# A nanobody against a YjjG family nucleotidase

The surface this nanobody covered was mostly helical, with leucine side chains lying among polar and charged ones. It belonged to a noncanonical pyrimidine nucleotidase of the YjjG family from Chitinophagaceae.

Target sequence: MHDRYRYLFFDLDHTLWDFEKNSVQTLMVMYDQLGLKQLGIEDFDDFNAVYHQINDKLWDRFRKGLLSREELRWKRMFQTLIHYRIYDQQRARDMSELYLEILPTQNHLFPHTKEVLEYCSYKKYELHLITNGFELTQLQKLKN

Starting nanobody: EVQLVESGGGLVQAGGSLRLSCVASGITISDVLLAWYRQPPGNERDWVATIYKSNLTYADSVKGRFTVSRDNAKNTLYLQMNSLEPEDTATYYCWDYKGSIWGQGTLVTVSS

Predicted structure:
């Protein structure tokens, strides 16, 4: 059994890398650095809740084939801004790009992630990642 | 190496205008988040403005008086400061978020 099955598969976003913490941290950085309060988004916790509600809905549509990957990338930010009566598509597209640049630089790991990876490397398992996130973003997470 | 070099500071009378420059090297300013901050004497740094692609935002204290722009050919970020007030007296810095890099700063003194 062991010699025939030396491959392990991990869900990157929900087993190794703490996506929820890193997403919230990413949005906090964006909120602060882009001065979103000055655009009329008065409260970060409200912004964070609205974004994630919209993101969850749009990911569900994406999984069902009702929304393209390209549309998901920017429309979640656009619909969030519309909630605050900010009708600026280019701003939303640029914010989505910034989100995807910052997200993989966040380093919150689930407990024991390094220990698990070190053990698997010591045992010479071949590790494989399972992800339903954007490919470029996932590659940046691994490099960090 | 990312480097940011601010210039254009000086002494100006209240109501006057001044244009600050931030010359960047090691990054392409059109692709990165840059910001202007200022540090009044004896105080902490305060955010002034942020530019990221089409996103421009300003602190309430400078909105309508200050304008951020850039010249991509010169890889230079500008801060045009109009209707200057003594409260605008500070050392002005540009900031590169990704590299966590500050420039050396340029002093602006507004006399009454």
């Amino acid at each position: 059994m062991h010699d025939r099955y030396r491959y392990l598969f991990f869900d990157l976003d929900h087993t190794l890398w703490d996506f929820e913490k890193n997403s919230v941290q990413t949005l906090m950085v964006m909120y602060d650095q882009l001065g979103l309060k000055q655009l009329g988004i008065e409260d970060f916790d409200d912004f964070n809740a609205v974004y994630h509600q919209i993101n969850d809905k749009l990911w569900d549509r994406f999984r069902k084939g009702l929304l393209s990957r390209e549309e998901l990338r920017w429309k979640r930010m656009f619909q969030t801004l519309i909630h605050y009566r900010i009708y600026d598509q280019q701003r939303a597209r640029d914010m989505s790009e910034l989100y995807l640049e910052i997200l993989p630089t966040q380093n919150h790991l689930f407990p024991h992630t390094k220990e698990v990876l070190e053990y698997c490397s010591y045992k010479k398992y071949e590790l494989h990642l399972i992800t339903n996130g954007f490919e470029l973003t996932q590659l940046q997470k691994l490099k960090n | 190496e990312v480097q940011l070099v601010e210039s254009g500071g000086g002494l100006v009378q209240a109501g006057g205008s001044l244009r600050l420059s931030c010359v960047a090297s090691g990054i392409t300013i059109s692709d990165v988040l840059l910001a202007w901050y200022r540090q009044p004497p004896g105080n902490e740094r305060d955010w002034v403005a942020t530019i990221y692609k089409s996103n421009l935002t300003y602190a309430d204290s400078v909105k309508g008086r200050f304008t951020v722009s850039r010249d991509n050919a010169k890889n230079t970020l500008y801060l045009q400061m109009n209707s200057l007030e003594p409260e605008d007296t500070a050392t002005y810095y540009c900031w590169d978020y990704k590299g966590s890099i500050w420039g050396q700063g340029t002093l602006v003194t507004v006399s009454s």

All structures and binding effects described here were computed, not measured. Numbering runs sequentially along each chain rather than following an antibody scheme, and every change was made in the nanobody.

## CDR1 and CDR2 near the target's Leu98

The first variant combined L33R, S54Y and Y58H. The binder's Leu33 had rested on the target's Gln33 and Leu98, Ser54 had hydrogen-bonded to Asp94, and Tyr58 had grazed Gln38. The variant came out far behind the start in the prediction. It had no reliable placement on the target, and the three changes could not be separated.

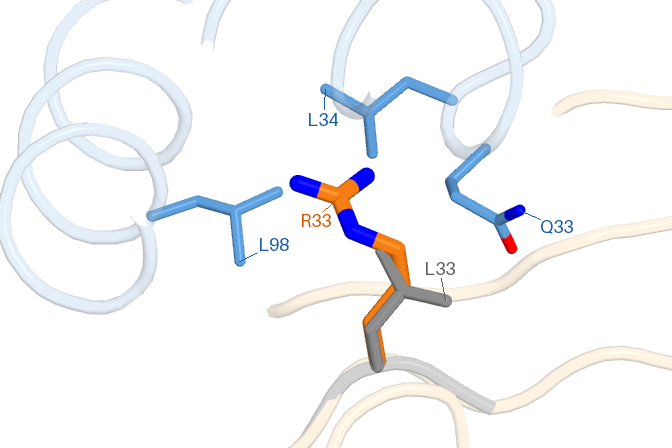
L33R overlaid on the starting pose, with the old side chain gray, the new one orange and the target's Gln33, Leu34 and Leu98 blue. Throughout, dashed lines are the polar contacts of just the one model drawn; the description keeps to bonds found in a majority of the models.

Y52V replaced a CDR2 tyrosine that lay against the target's Asp94 and Leu98 and hydrogen-bonded to Glu101. Predicted binding was much weaker, and no convincing complex emerged. Valine was probably too short to cover the same surface.

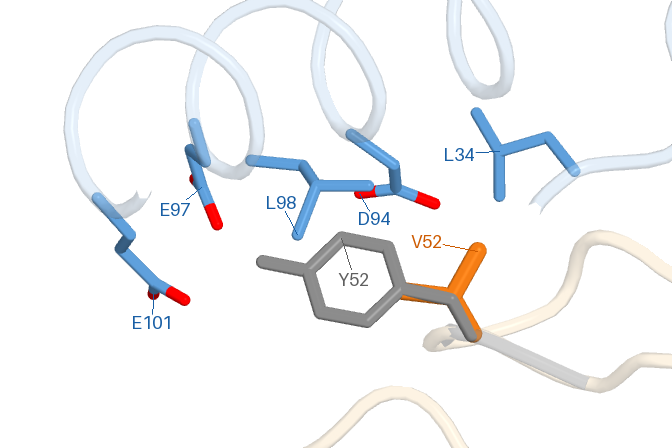
Y52V overlaid on the starting pose, near the target's Asp94, Leu98 and Glu101.

L33E put an acid in place of the leucine touching the target's Gln33 and Leu98. It was expected to hurt greatly, and the binding mode became uncertain. A carboxylate plausibly paid a high price for shedding water beside a nonpolar side chain.

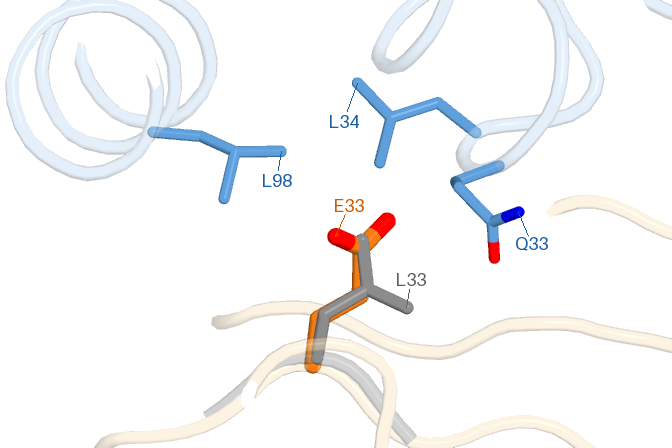
L33E overlaid on the starting pose, beside the target's Gln33, Leu34 and Leu98.

## CDR2 between the target's Leu34 and Asp94

S54H, N55W and T57Q came together. Ser54 had bonded to the target's Asp94 and Asn55 to Arg91, while Thr57 had bonded to the Leu34 backbone and touched Gly35 and Leu39. This variant was predicted to bind more tightly and became the best design so far.

His54 kept the Asp94 bonds and reached Gln90, whereas Gln57 lost the backbone bond. Trp55 spread across Leu34, Leu36, Leu39, Arg91, Asp94 and Met95 and bonded to the Arg91 backbone. Covering this largely nonpolar patch may have driven the gain, though no change was isolated.

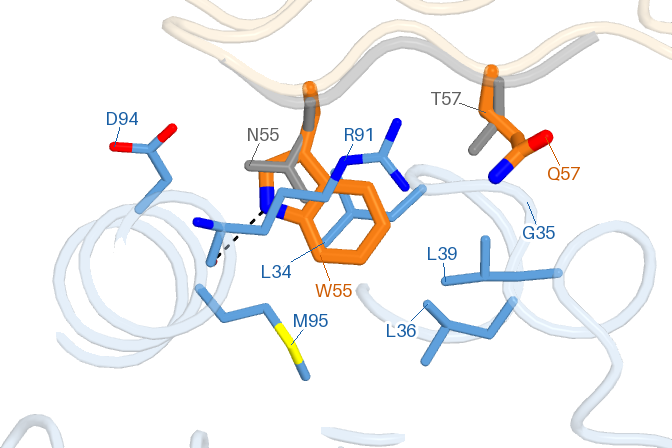
N55W and T57Q with the target's Leu34, Leu36, Leu39, Arg91 and Met95.

L56F enlarged a residue that only brushed the target's Arg91. Predicted binding stayed about the same, and the change was not kept. The phenylalanine was just as peripheral, apparently leaving its ring little to do.

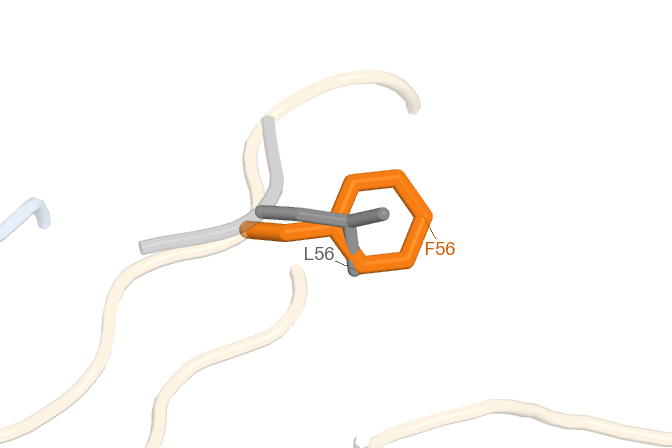
L56F, with no target residue near enough to be drawn.

The next variant paired T50Y with Y52M. Thr50 had bonded to the backbone of the target's Gln33. Tyr52 by now touched Leu34, Asp94 and Leu98, bonding to Glu101 and the Leu98 backbone. The pair was expected to make a much weaker binder, with no dependable pose. Crowding at position 50, loss of the ring at 52, or both could have been responsible.

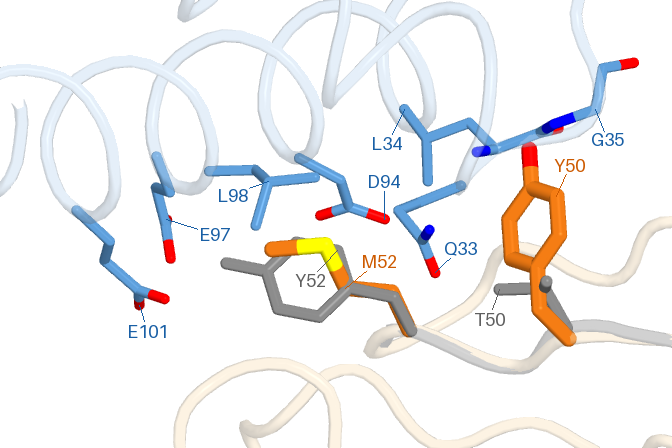
T50Y and Y52M overlaid on the earlier pose, near the target's Gln33, Leu34 and Leu98.

Y52Q, H54T and W95T removed three rings: the tyrosine on the target's Leu98, the histidine on Gln90 and Asp94, and a CDR3 tryptophan on Gln33. The prediction put this variant far behind and left its position unresolved. The smaller replacements probably gave up too much packing between them.

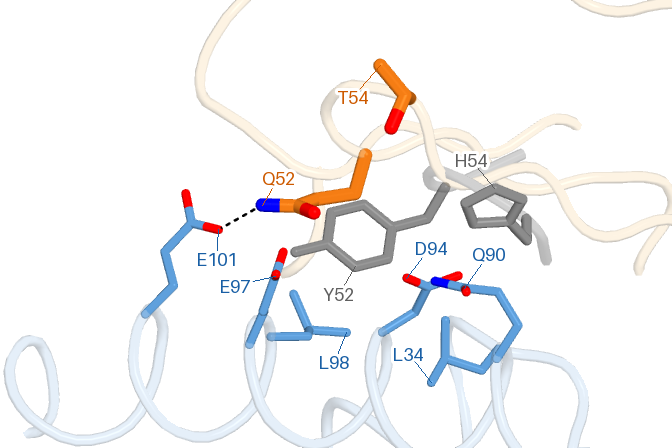
Y52Q and H54T with the target's Gln90, Asp94 and Leu98.

Y52L and W55L put leucines where aromatics had covered the target's Leu98 and the patch around Met95. They were expected to hurt badly, and no trustworthy arrangement was found. Nonpolar character alone seemed insufficient at one or both sites.

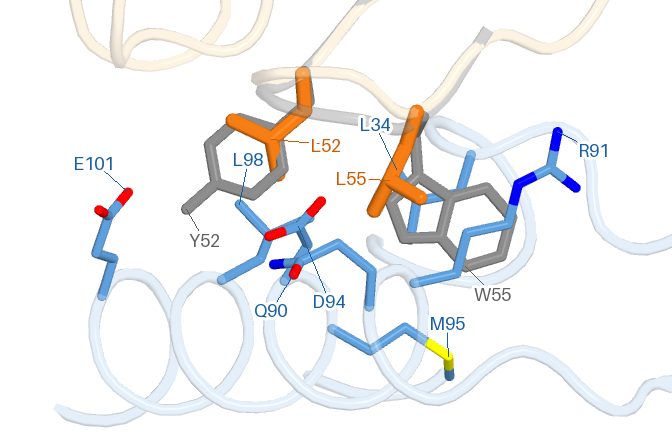
Y52L and W55L overlaid on the earlier pose, near the target's Leu34, Met95 and Leu98.

Y52W offered a larger ring in place of the tyrosine bonded to the target's Leu98 backbone and Glu101. It was predicted to bind more weakly. Trp52 still touched Leu34, Asp94 and Leu98 but made neither bond, and His54 and Trp55 each lost a hydrogen bond too. The bulkier ring may have displaced the loop, a cost that new contacts from the binder's Tyr37 and Tyr97 did not offset.

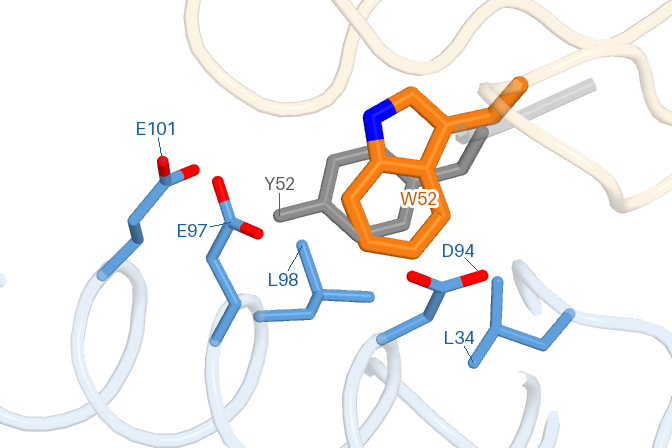
Y52W beside the target's Leu34, Asp94, Leu98 and Glu101.

## CDR3, CDR2 and the target's acidic residues

Y97R replaced a CDR3 tyrosine that lay on the target's Val29, Gln33 and Ile102. It came out ahead in the prediction and was carried forward. Arg97 leaned on Gln33 and Leu98 and formed a salt bridge with Glu101, while Tyr52 gave up its bond to that glutamate. Arginine likely suited a site where its long stem could pack and its charged tip could meet an acid.

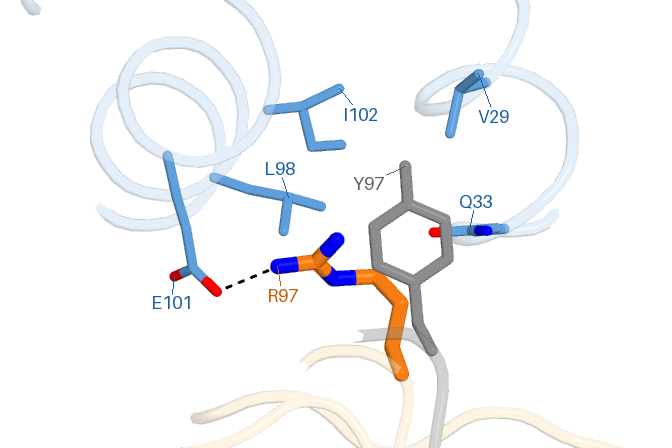
Y97R with the target's Val29, Gln33, Leu98, Glu101 and Ile102.

L33E was then combined with T50S and Y52L. The binder's Leu33 and Tyr52 had both touched the target's Leu98, and Thr50 had bonded to the Gln33 backbone. Much weaker binding was predicted, without a credible docked structure. L33E had already been costly alone, so this said little about the other two changes.

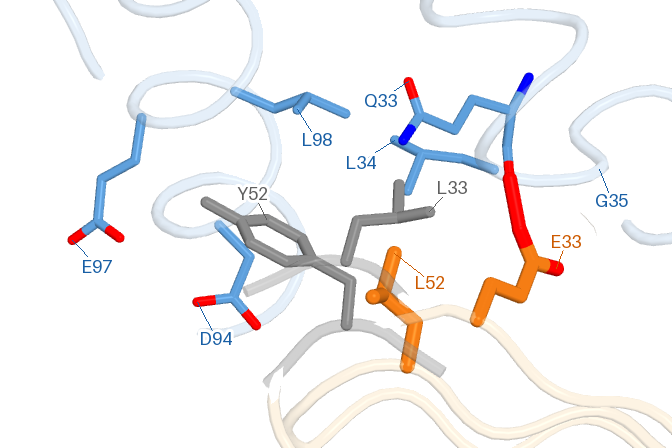
L33E and Y52L with the target's Gln33, Leu34, Asp94 and Leu98.

Q57T restored the original threonine where glutamine touched the target's Leu34, Gly35 and Gln38, and K98R replaced a lysine that scarcely reached Glu101. The result was expected to be a stronger binder and became the best design so far. Thr57 regained its bond to the Leu34 backbone, and Arg98 added a second salt bridge to Glu101. Either could explain the gain.

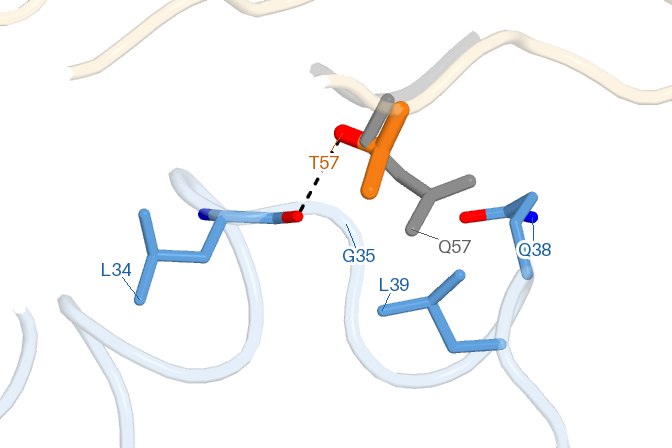
Q57T beside the target's Leu34, Gly35, Gln38 and Leu39.

K53E reversed the charge of a lysine that rested on the target's Asp94 and paired with Glu97. This variant fell far behind in the prediction. The salt bridge vanished and Glu53 sat close to Asp94, so attraction had probably turned into repulsion.

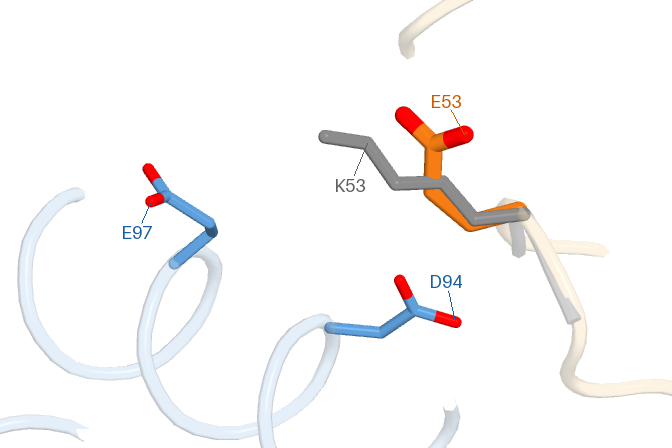
K53E with the target's Asp94 and Glu97.

## The target's Arg91 region and the CDR3 contacts

Y52F removed the hydroxyl from the ring on the target's Leu34, Asp94 and Leu98. Alongside it, W55Q replaced the tryptophan on the nonpolar patch, whose contacts now included Leu81. The variant was expected to be a far weaker binder. Phe52 kept the tyrosine's packing, while Gln55 bonded to Arg91 and Asp94 but left the leucines and Met95 behind. That lost packing was the likelier cause, although neither change was tested alone.

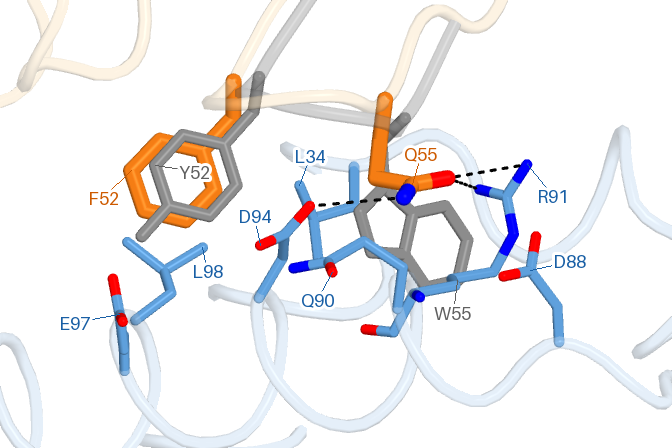
Y52F and W55Q with the target's Leu34, Arg91, Asp94 and Leu98.

H54W enlarged the histidine that touched the target's Gln90 and Asp94 and bonded to Arg91 and Asp94. Predicted binding weakened sharply. Trp54 retained only the Gln90 contact and a backbone bond to Asp94, suggesting that the bigger ring could not fit the same polar network.

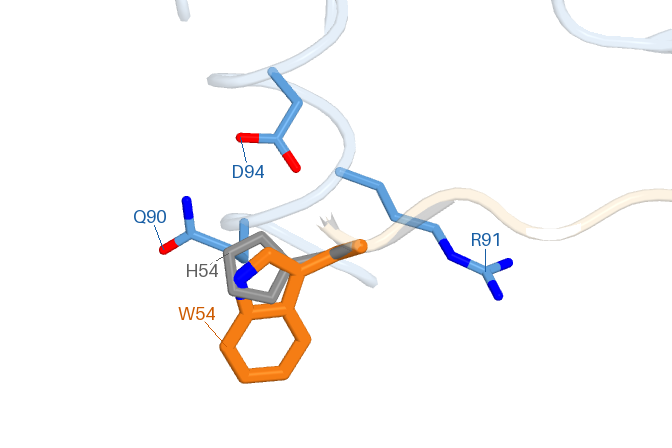
H54W beside the target's Gln90, Arg91 and Asp94.

T50I, R97L and R98K altered the threonine bonded to the target's Gln33 backbone and both arginines paired with Glu101. Together they were expected to hurt severely. Ile50 packed without the hydrogen bond, Leu97 touched only Gln33, and Lys98 made no lasting contact. Losing all three polar anchors probably explained the drop, in unknown shares.

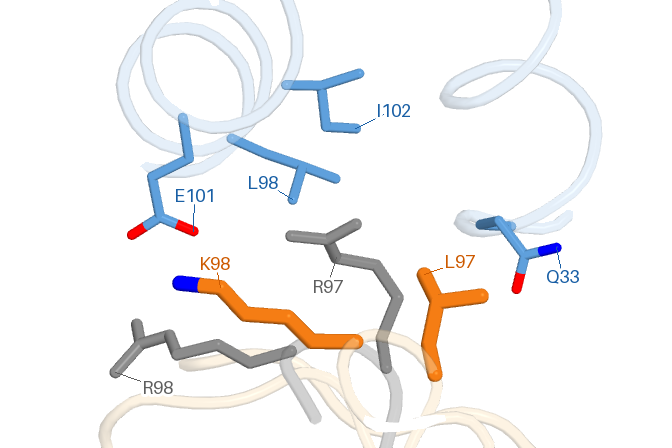
R97L and R98K with the target's Gln33, Leu98, Glu101 and Ile102.

W55F shrank the ring that covered the target's nonpolar patch and bonded to the Arg91 backbone. The prediction was essentially level, and tryptophan stayed. Phe55 lost that bond and the Leu81 contact but kept the other packing, which suggested that aromatic coverage mattered more than the bond.

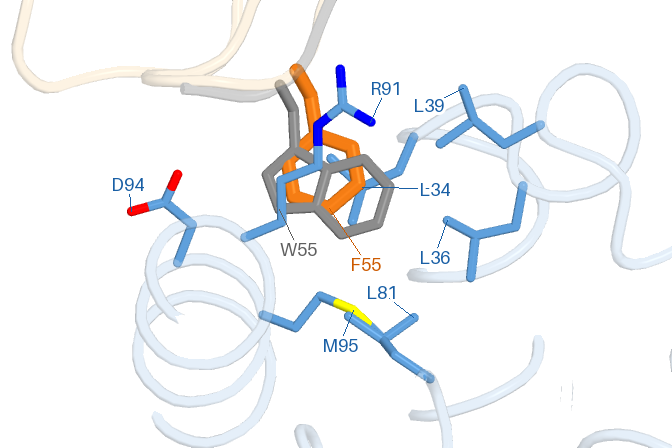
W55F among the target's Leu34, Leu36, Leu39, Leu81, Arg91 and Met95.

## What this surface asked of a binder

The best design overall carried S54H, N55W, Y97R and K98R, with Thr57 restored. It was predicted to bind far more tightly than the start, through a confidently modelled interface.

Final nanobody: EVQLVESGGGLVQAGGSLRLSCVASGITISDVLLAWYRQPPGNERDWVATIYKHWLTYADSVKGRFTVSRDNAKNTLYLQMNSLEPEDTATYYCWDRRGSIWGQGTLVTVSS

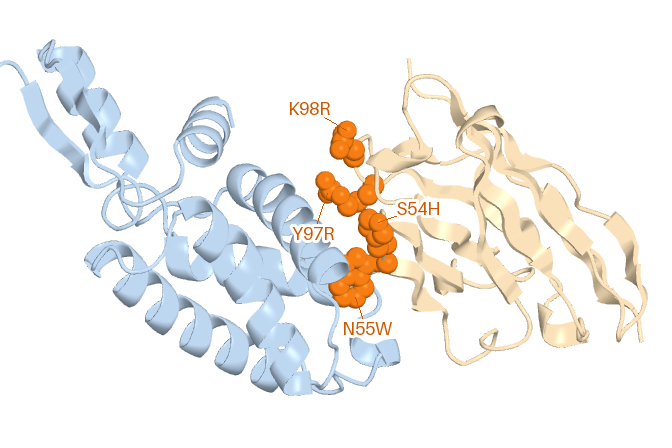
The whole final complex, with the target pale blue, the nanobody pale orange and the side chains that differ from the start as orange spheres.

The predictions favored a CDR2 built around two aromatics. Binder position 55 suited tryptophan or phenylalanine over the target's Leu34, Leu36, Leu39 and Met95. Position 52 preferred tyrosine against Leu98, and every variant that replaced it fell behind, though only valine and tryptophan were tried alone.

Around these rings, the predictions favored positive charge facing the target's acids: Lys53 at Glu97, and Arg97 and Arg98 at Glu101. The best design also used His54 to bond with Asp94, threonines at 50 and 57 to bond with the target's backbone, and leucine at 33 for packing. The clearest things to avoid were glutamate at binder positions 33 or 53, valine at 52, and tryptophan at 52 or 54.